A phenylalanine near the start of a helix, with a tyrosine one turn further on, marks the site addressed here on a TerB family tellurite resistance protein from Bacteroidota. A 70-residue minibinder meets this aromatic patch with two of its helices. All structures and effects on binding described here come from computation, and none has been measured.

Target sequence: MVIHKTFSDFVLYLYIHIAYADGQLHAEEERVVLEKMNRHFPIEGDHKARYDQRVKEYNNIEKNLHHEIIKASFVHFDHIKFSQRYKIYADMYDIIHADGKVQESETKAVNELKEIIDLLNK

Starting binder sequence: NFPNETPAEREARNRRNEPILLKLMDELAETSKLSNPTLLLKLVVAYRRLKKEGRSVEEIKAALRAIAAQ

The predicted pose of the binder on its target:
């Protein structure tokens, strides 16, 4: 199911999803998400206000729908070059590492990226 | 190859080199025998490590090509 009108909204959703990988959304992860979104998708408005609204919307989505949303959205936004997909996955890696637990984070980040990549293969 | 480089200088150099390396990744994706998902995972892990180690752009290019040729 595709629920986002723009690729930018889908990317923000995906970054919020990966930031929740340990069950909590921390200030360090928020800072990194905002930094990445501002770098790649600058907007005229308030990035923090947009982020807060999208977190609220994210928490209203039934947890068992996320895999379907991610899979359908990658199919829907199919004009993305390999290098742009690389940048998204590299950003997700950075978001997971935002809390500074490098050793634990590396294994966790690889596993989370693998899960998303497995969704693309189905 | 970059004695006395600070972490900030390394990050700046890596940022300057990134467009070249991203273009290389697009080229490798067209010719690699690895599936795009497998190649993507391997490149994410390797490129992040090589940037953190402060490798030159030429060393990074060689490593990415070697991965894609697997």
């Amino acid at each position: 199911m595709v629920i986002h009108k723009t690729f930018s909204d889908f990317v923000l959703y995906l970054y919020i999803h990966i930031a929740y990988a340990d069950g909590q959304l921390h200030a360090e992860e928020e800072r990194v998400v905002l930094e990445k979104m501002n770098r790649h998708f600058p907007i005229e408005g308030d990035h923090k206000a947009r982020y807060d609204q999208r977190v609220k919307e994210y928490n209203n989505i039934e947890k068992n729908l996320h895999h379907e949303i991610i899979k359908a959205s990658f199919v829907h936004f199919d004009h993305i070059k390999f290098s742009q997909r690389y940048k998204i996955y590299a950003d997700m890696y950075d978001i997971i590492h935002a809390d500074g637990k490098v050793q634990e984070s590396e294994t966790k980040a690889v596993n989370e990226l693998k899960e998303i990549i497995d969704l693309l293969n189905k | 190859n970059f004695p006395n480089e600070t972490p900030a200088e390394r990050e700046a150099r890596n940022r300057r080199n990134e467009p070249i390396l991203l273009k290389l990744m697009d080229e490798l994706a067209e010719t690699s025998k690895l599936s795009n998902p497998t190649l993507l995972l391997k490149l994410v892990v390797a490129y992040r490590r090589l940037k953190k180690e402060g490798r030159s752009v030429e060393e990074i290019k060689a490593a990415l090509r070697a991965i894609a040729a697997q």

The binder's first helix lies against target Phe82, Ser83 and Tyr86, while its second reaches across the same rings toward target Tyr93 and Ile117. Every swap is made in the binder and judged against the baseline, the best design so far.

Trial 1 makes Met25→Tyr in the first helix, where the methionine touches target Phe82 and Tyr86. After this swap, the binder shows a large loss in predicted affinity. The pose shifts: Tyr25 meets target Ser83 and Tyr86, binder Leu22 leaves that tyrosine, and binder Asp26 loses its hydrogen bond to the backbone of target Phe82. The rigid ring probably fits poorly where a flexible chain lay.

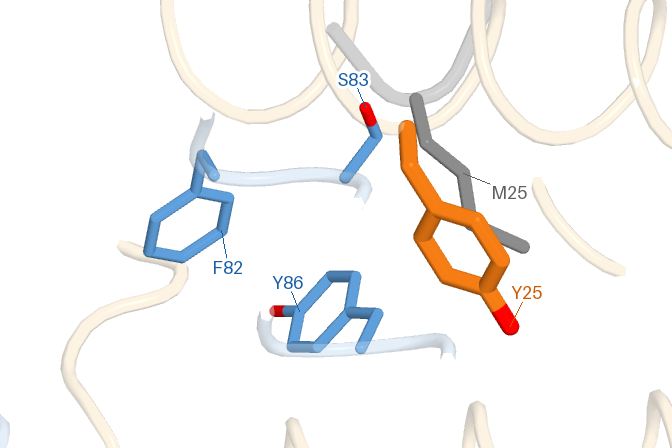
Met25→Tyr beside target Phe82, Ser83 and Tyr86, with the old side chain gray, the new one orange and target residues blue. Throughout, dashed lines are the polar contacts of just the one model drawn; the discussion ignores those that don't recur across predictions.

Trial 2 combines Met25→Ile + Pro37→Ile, replacing the same methionine and a second-helix proline that rests on target Ile117 and Asn121. Relative to the baseline, the pair makes the modelled interaction weaker. Both isoleucines keep the old contacts, with Ile25 adding target Ser83 and Ile37 adding target Asp118. Binder Val44 gains target Ala90 and Tyr93, but binder Leu43 loses target Phe82. This trial alone cannot apportion the loss between the swaps.

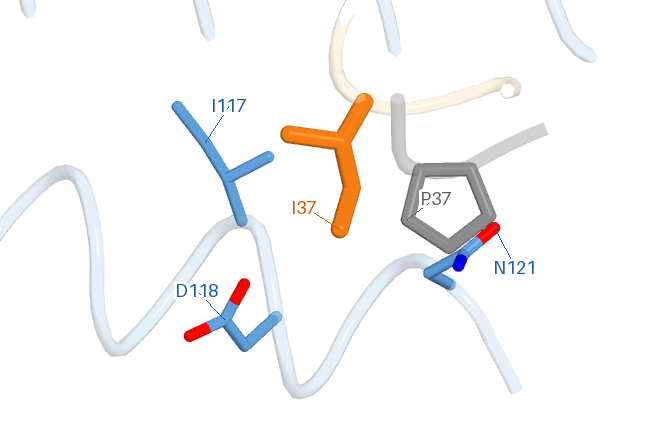
Pro37→Ile beside target Ile117, Asp118 and Asn121.

Trial 3 isolates Met25→Ile, at the contact with target Phe82 and Tyr86. Placed in the baseline, it shifts predicted binding sharply for the worse, and no reliable pose emerges. Together with the tyrosine result, this suggests that the position needs a slender, unbranched chain. It also implies that Ile37 softens the loss in trial 2.

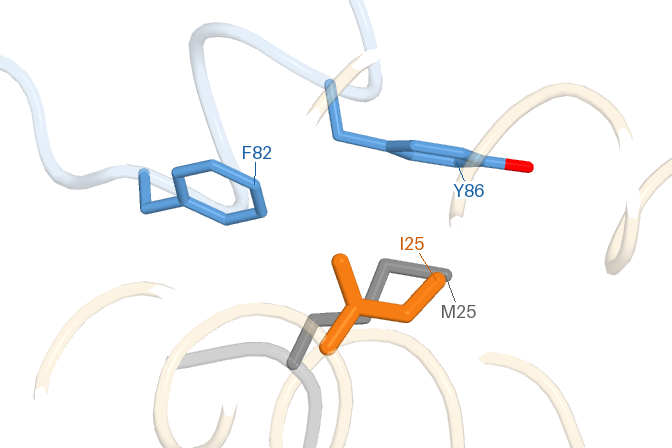
Met25→Ile laid onto the baseline pose, with target Phe82 and Tyr86.

Trial 4 makes Asp26→Thr. This first-helix aspartate touches target Lys81 and hydrogen-bonds to the backbone of target Phe82 and Ser83, as well as to the serine's side chain. The swap greatly weakens computed binding and leaves the binder's placement uncertain. A carboxylate suits the exposed backbone amides at the start of a helix, and a short, neutral threonine probably cannot reproduce that network.

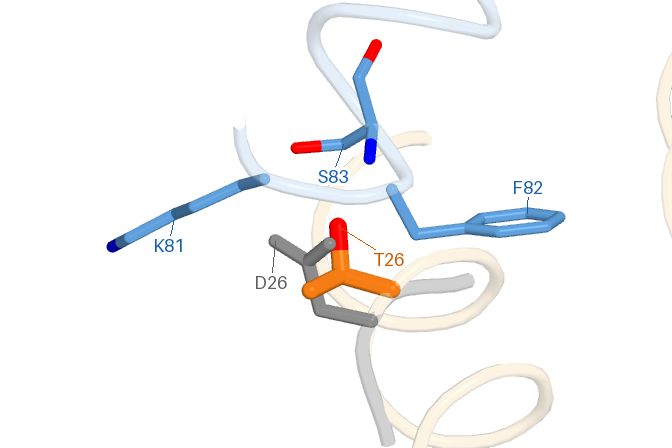
Asp26→Thr laid onto the baseline pose, with target Lys81, Phe82 and Ser83.

Trial 5 pairs Met25→Tyr + Ala29→Met. Both original residues touch target Phe82 from the first helix, and Met25 also meets target Tyr86. This variant is expected to bind far worse. There is no dependable structure to interpret, but enlarging position 29 evidently does not rescue Tyr25.

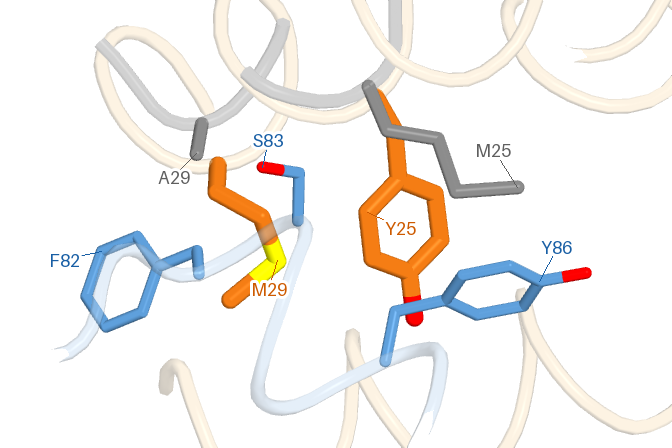
Met25→Tyr + Ala29→Met beside target Phe82, Ser83 and Tyr86.

Trial 6 makes Asn36→Ala + Leu40→Met in the second helix. The asparagine touches target Phe82, and the leucine sits among target Phe82, Arg85, Tyr86 and Tyr89. After these swaps, the binder shows a gain in predicted affinity, and both enter the baseline. Ala36 only grazes target Phe82 and Lys122, whereas Met40 keeps the leucine's partners and extends to target Ile117. That longer reach may explain the gain, although neither swap is tested alone.

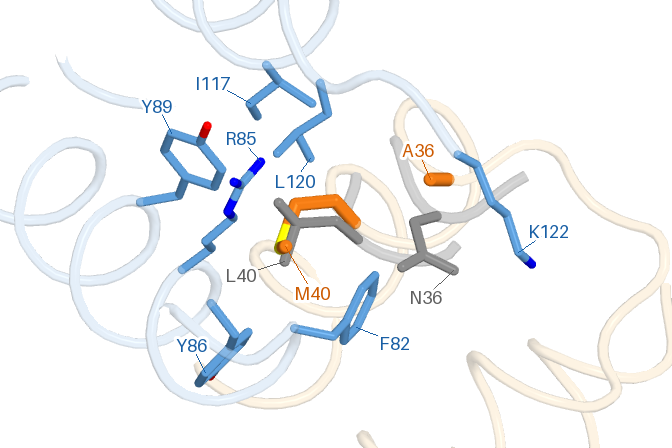
Asn36→Ala + Leu40→Met among target residues including Phe82, Arg85, Tyr86, Tyr89 and Ile117.

Trial 7 introduces Leu22→His + Asp26→His. The first-helix leucine lies against target Ser83, Tyr86 and Lys87, a turn from the aspartate's hydrogen bonds to target Phe82 and Ser83. Compared with the baseline, the modelled interaction is much weaker, with no trustworthy pose. Lost nonpolar packing, the missing carboxylate or both could be responsible.

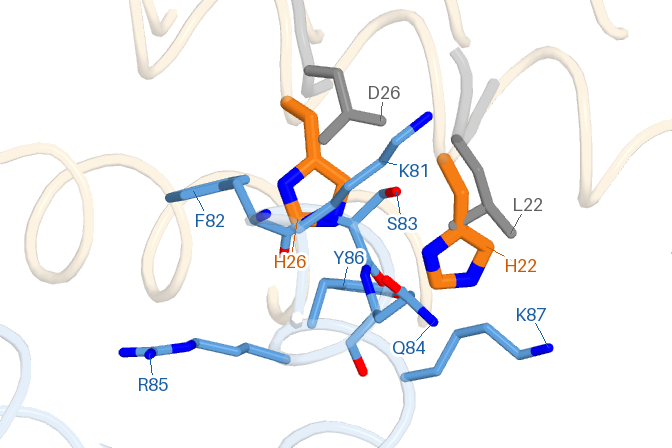
Leu22→His + Asp26→His laid onto the baseline pose, with target Lys81 through Lys87.

Trial 8 makes Glu18→Leu + Leu39→Pro. The first-helix glutamate just brushes target Lys87, and the second-helix leucine contacts target Phe82. In the baseline, these swaps shift computed binding very unfavorably, and the binder cannot be placed reliably. Proline may distort the helix while removing an aromatic contact, but its share is not isolated.

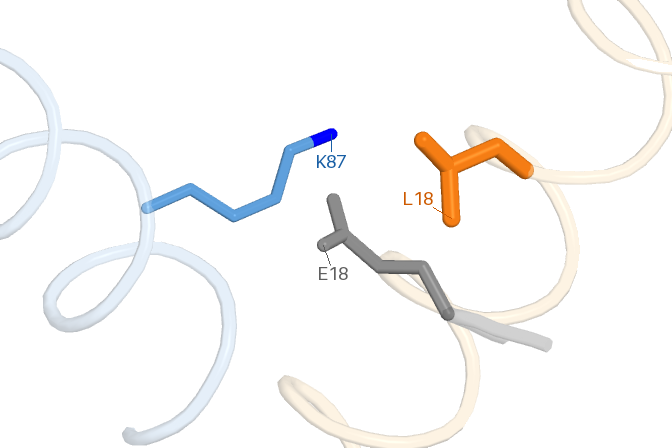
Glu18→Leu laid onto the baseline pose, with target Lys87.

Trial 9 makes Tyr47→Glu, replacing a second-helix ring that leans on target Tyr86. The swap has essentially no effect on predicted binding and is not carried forward. Glu47 still touches that tyrosine and adds a hydrogen bond to it. Binder Arg48 gains packing with target Ala90 and Asp94 but nears the like charge of target Lys36, and binder Asp26 loses target Lys81. These gains and costs may cancel.

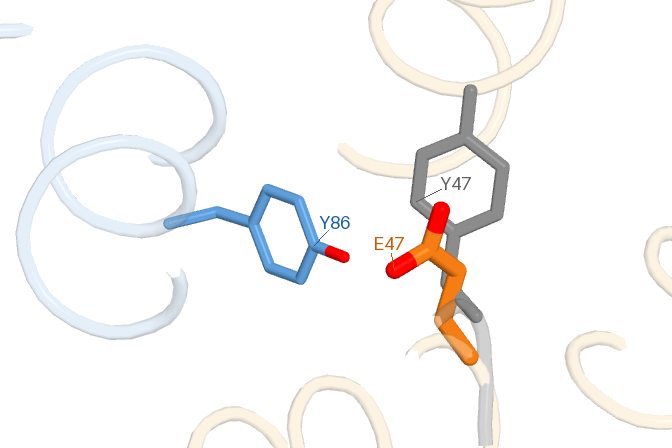
Tyr47→Glu beside target Tyr86.

Trial 10 makes Asp26→Leu, at the residue that hydrogen-bonds to target Phe82 and Ser83. The variant is predicted to bind far worse, and its pose is unresolved. Leucine resembles aspartate in shape but offers no side-chain hydrogen bonds, which again points to the carboxylate as the important feature.

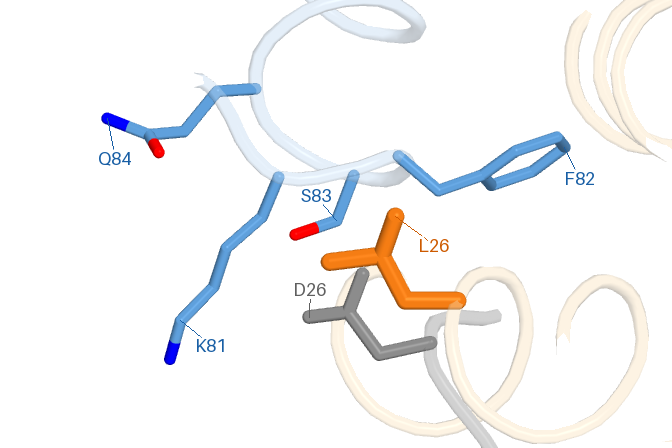
Asp26→Leu laid onto the baseline pose, with target Lys81, Phe82, Ser83 and Gln84.

Trial 11 combines Leu22→Tyr + Ala36→Ser. The leucine contacts target Ser83, Tyr86 and Lys87, while the alanine scarcely reaches target Phe82 and Lys122. After these swaps, computed affinity falls far below the baseline, and no credible arrangement is found. Crowding at the more closely packed position 22 is a plausible cause, though the serine cannot be excluded.

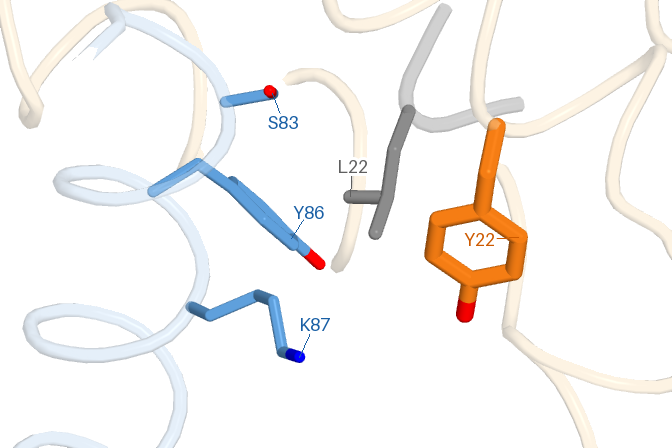
Leu22→Tyr laid onto the baseline pose, with target Ser83, Tyr86 and Lys87.

Trial 12 makes Leu41→Asp, where the second helix touches target Lys114 and Ile117. The modelled interaction is neither appreciably stronger nor weaker, so the baseline keeps leucine. Asp41 makes only a glancing contact with target Tyr89, while binder Glu18 gains a salt bridge to target Lys87. Either the leucine contributes little or the new bridge offsets its loss.

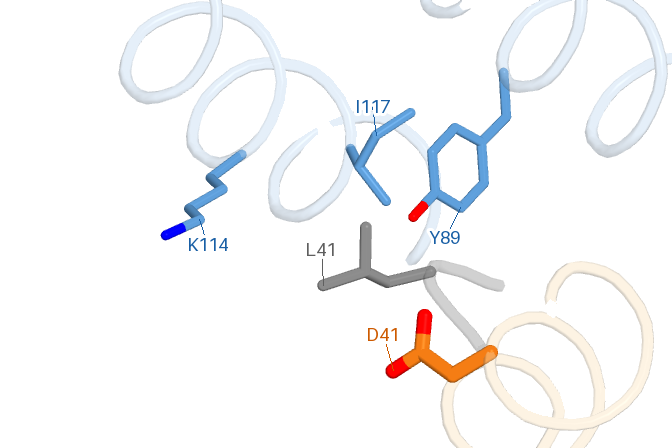
Leu41→Asp with target Tyr89, Lys114 and Ile117.

Trial 13 makes Leu22→Val + Asp26→Pro, at the residues that respectively contact target Ser83, Tyr86 and Lys87 and hydrogen-bond to target Phe82 and Ser83. Placed in the baseline, the pair shifts predicted binding steeply downward, without a reliable pose. Valine has less reach, and proline both removes the carboxylate and tends to disrupt helices, so either could contribute.

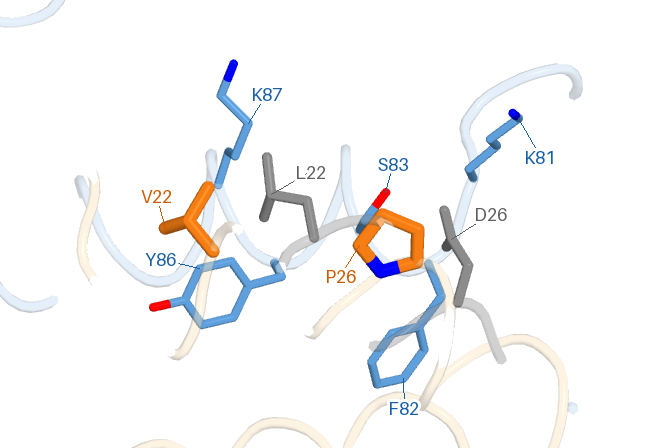
Leu22→Val + Asp26→Pro laid onto the baseline pose, with target Lys81, Phe82, Ser83, Tyr86 and Lys87.

Trial 14 pairs Arg15→Lys + Leu43→Lys. The first-helix arginine lies near the like charge of target Arg39, and the second-helix leucine touches target Phe82 and Tyr86. The pair greatly weakens computed binding and leaves the complex ill defined. Since position 15 keeps its charge, the likelier cause is a new charge against the aromatic patch, although the swaps are not separated.

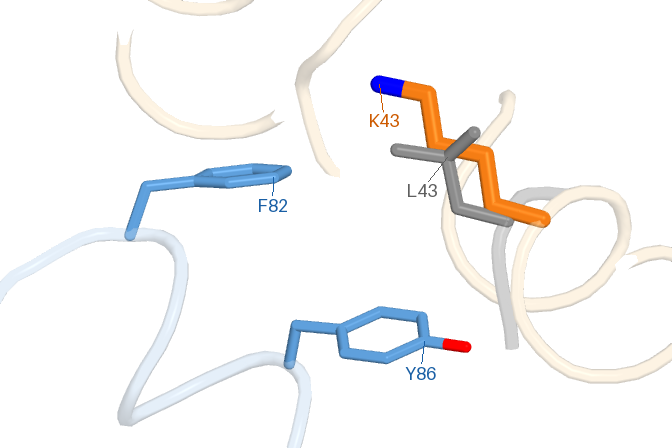
Leu43→Lys beside target Phe82 and Tyr86.

Trial 15 makes Pro37→Lys, where the proline now touches target Ile117 and Asp118. This variant is expected to bind better and becomes the baseline. Lys37 lies along target Ile117 and Asn121 and forms a salt bridge with target Asp118. Binder Ala36 and Met40 also gain target Asn121, and binder Leu41 gains target Tyr89. Charge pairing probably helps, but the apparent benefit of isoleucine here suggests that added packing or removal of proline matters too.

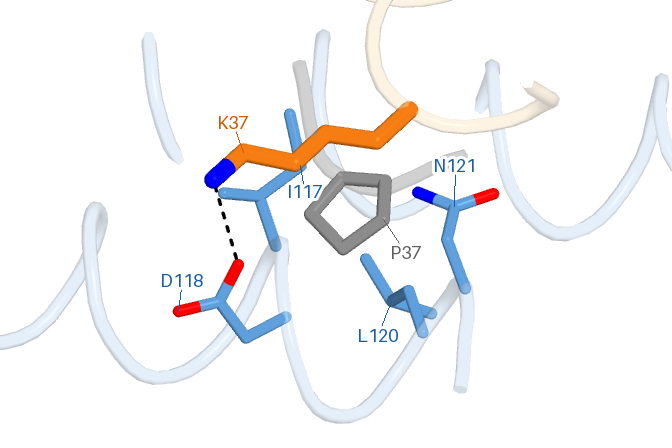
Pro37→Lys with target Ile117, Asp118, Leu120 and Asn121.

Trial 16 makes Val44→Phe in the second helix, where valine meets target Tyr86 and Tyr89. After this swap, the binder gains predicted affinity over the baseline, and the swap is kept. Phe44 retains both tyrosines and adds target Ala90 and Tyr93, although binder Leu43 loses target Tyr86. The ring probably covers a tyrosine-rich surface that valine only partly reaches.

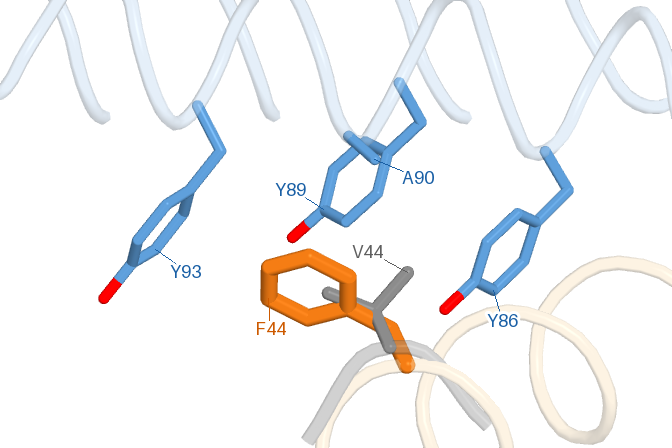
Val44→Phe among target Tyr86, Tyr89, Ala90 and Tyr93.

The best design overall carries Asn36→Ala + Pro37→Lys + Leu40→Met + Val44→Phe. It is predicted to bind far better than the start, through a confidently modelled interface.

Final binder sequence: NFPNETPAEREARNRRNEPILLKLMDELAETSKLSAKTLMLKLFVAYRRLKKEGRSVEEIKAALRAIAAQ

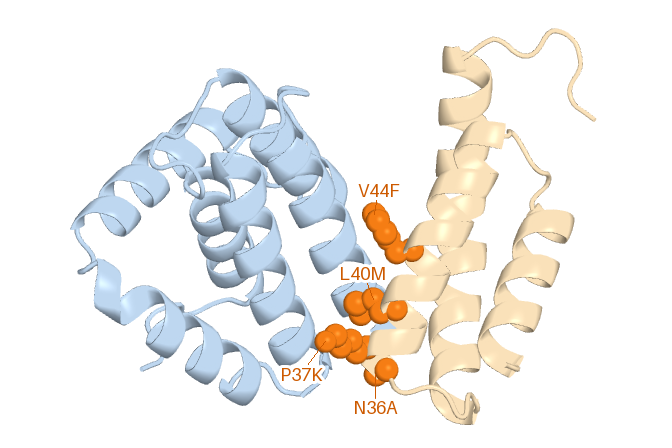
The whole final complex, with the target pale blue, the binder pale orange and side chains that differ from the start shown as orange spheres.

Against this target, the predictions favor a polar anchor beside a broad nonpolar face. Binder Asp26 supplies the anchor through hydrogen bonds to target Phe82 and Ser83, while binder Leu22, Met25, Ala29, Leu39 and Leu43 surround target Phe82 and Tyr86. On the binder's second helix, the models prefer a long, flexible Met40 in combination with a small Ala36, an aromatic ring at 44 among the target's tyrosines, and a lysine at 37 opposite target Asp118. Binder Arg48 pairs with target Asp94 but is never varied, and positions 41 and 47 each tolerate an acidic residue. The predictions argue against replacing Asp26 or putting a branched or aromatic side chain at 25. Less certainly, because those swaps come in pairs, they also disfavor replacing Leu22, introducing proline at 39 or placing a positive charge at 43.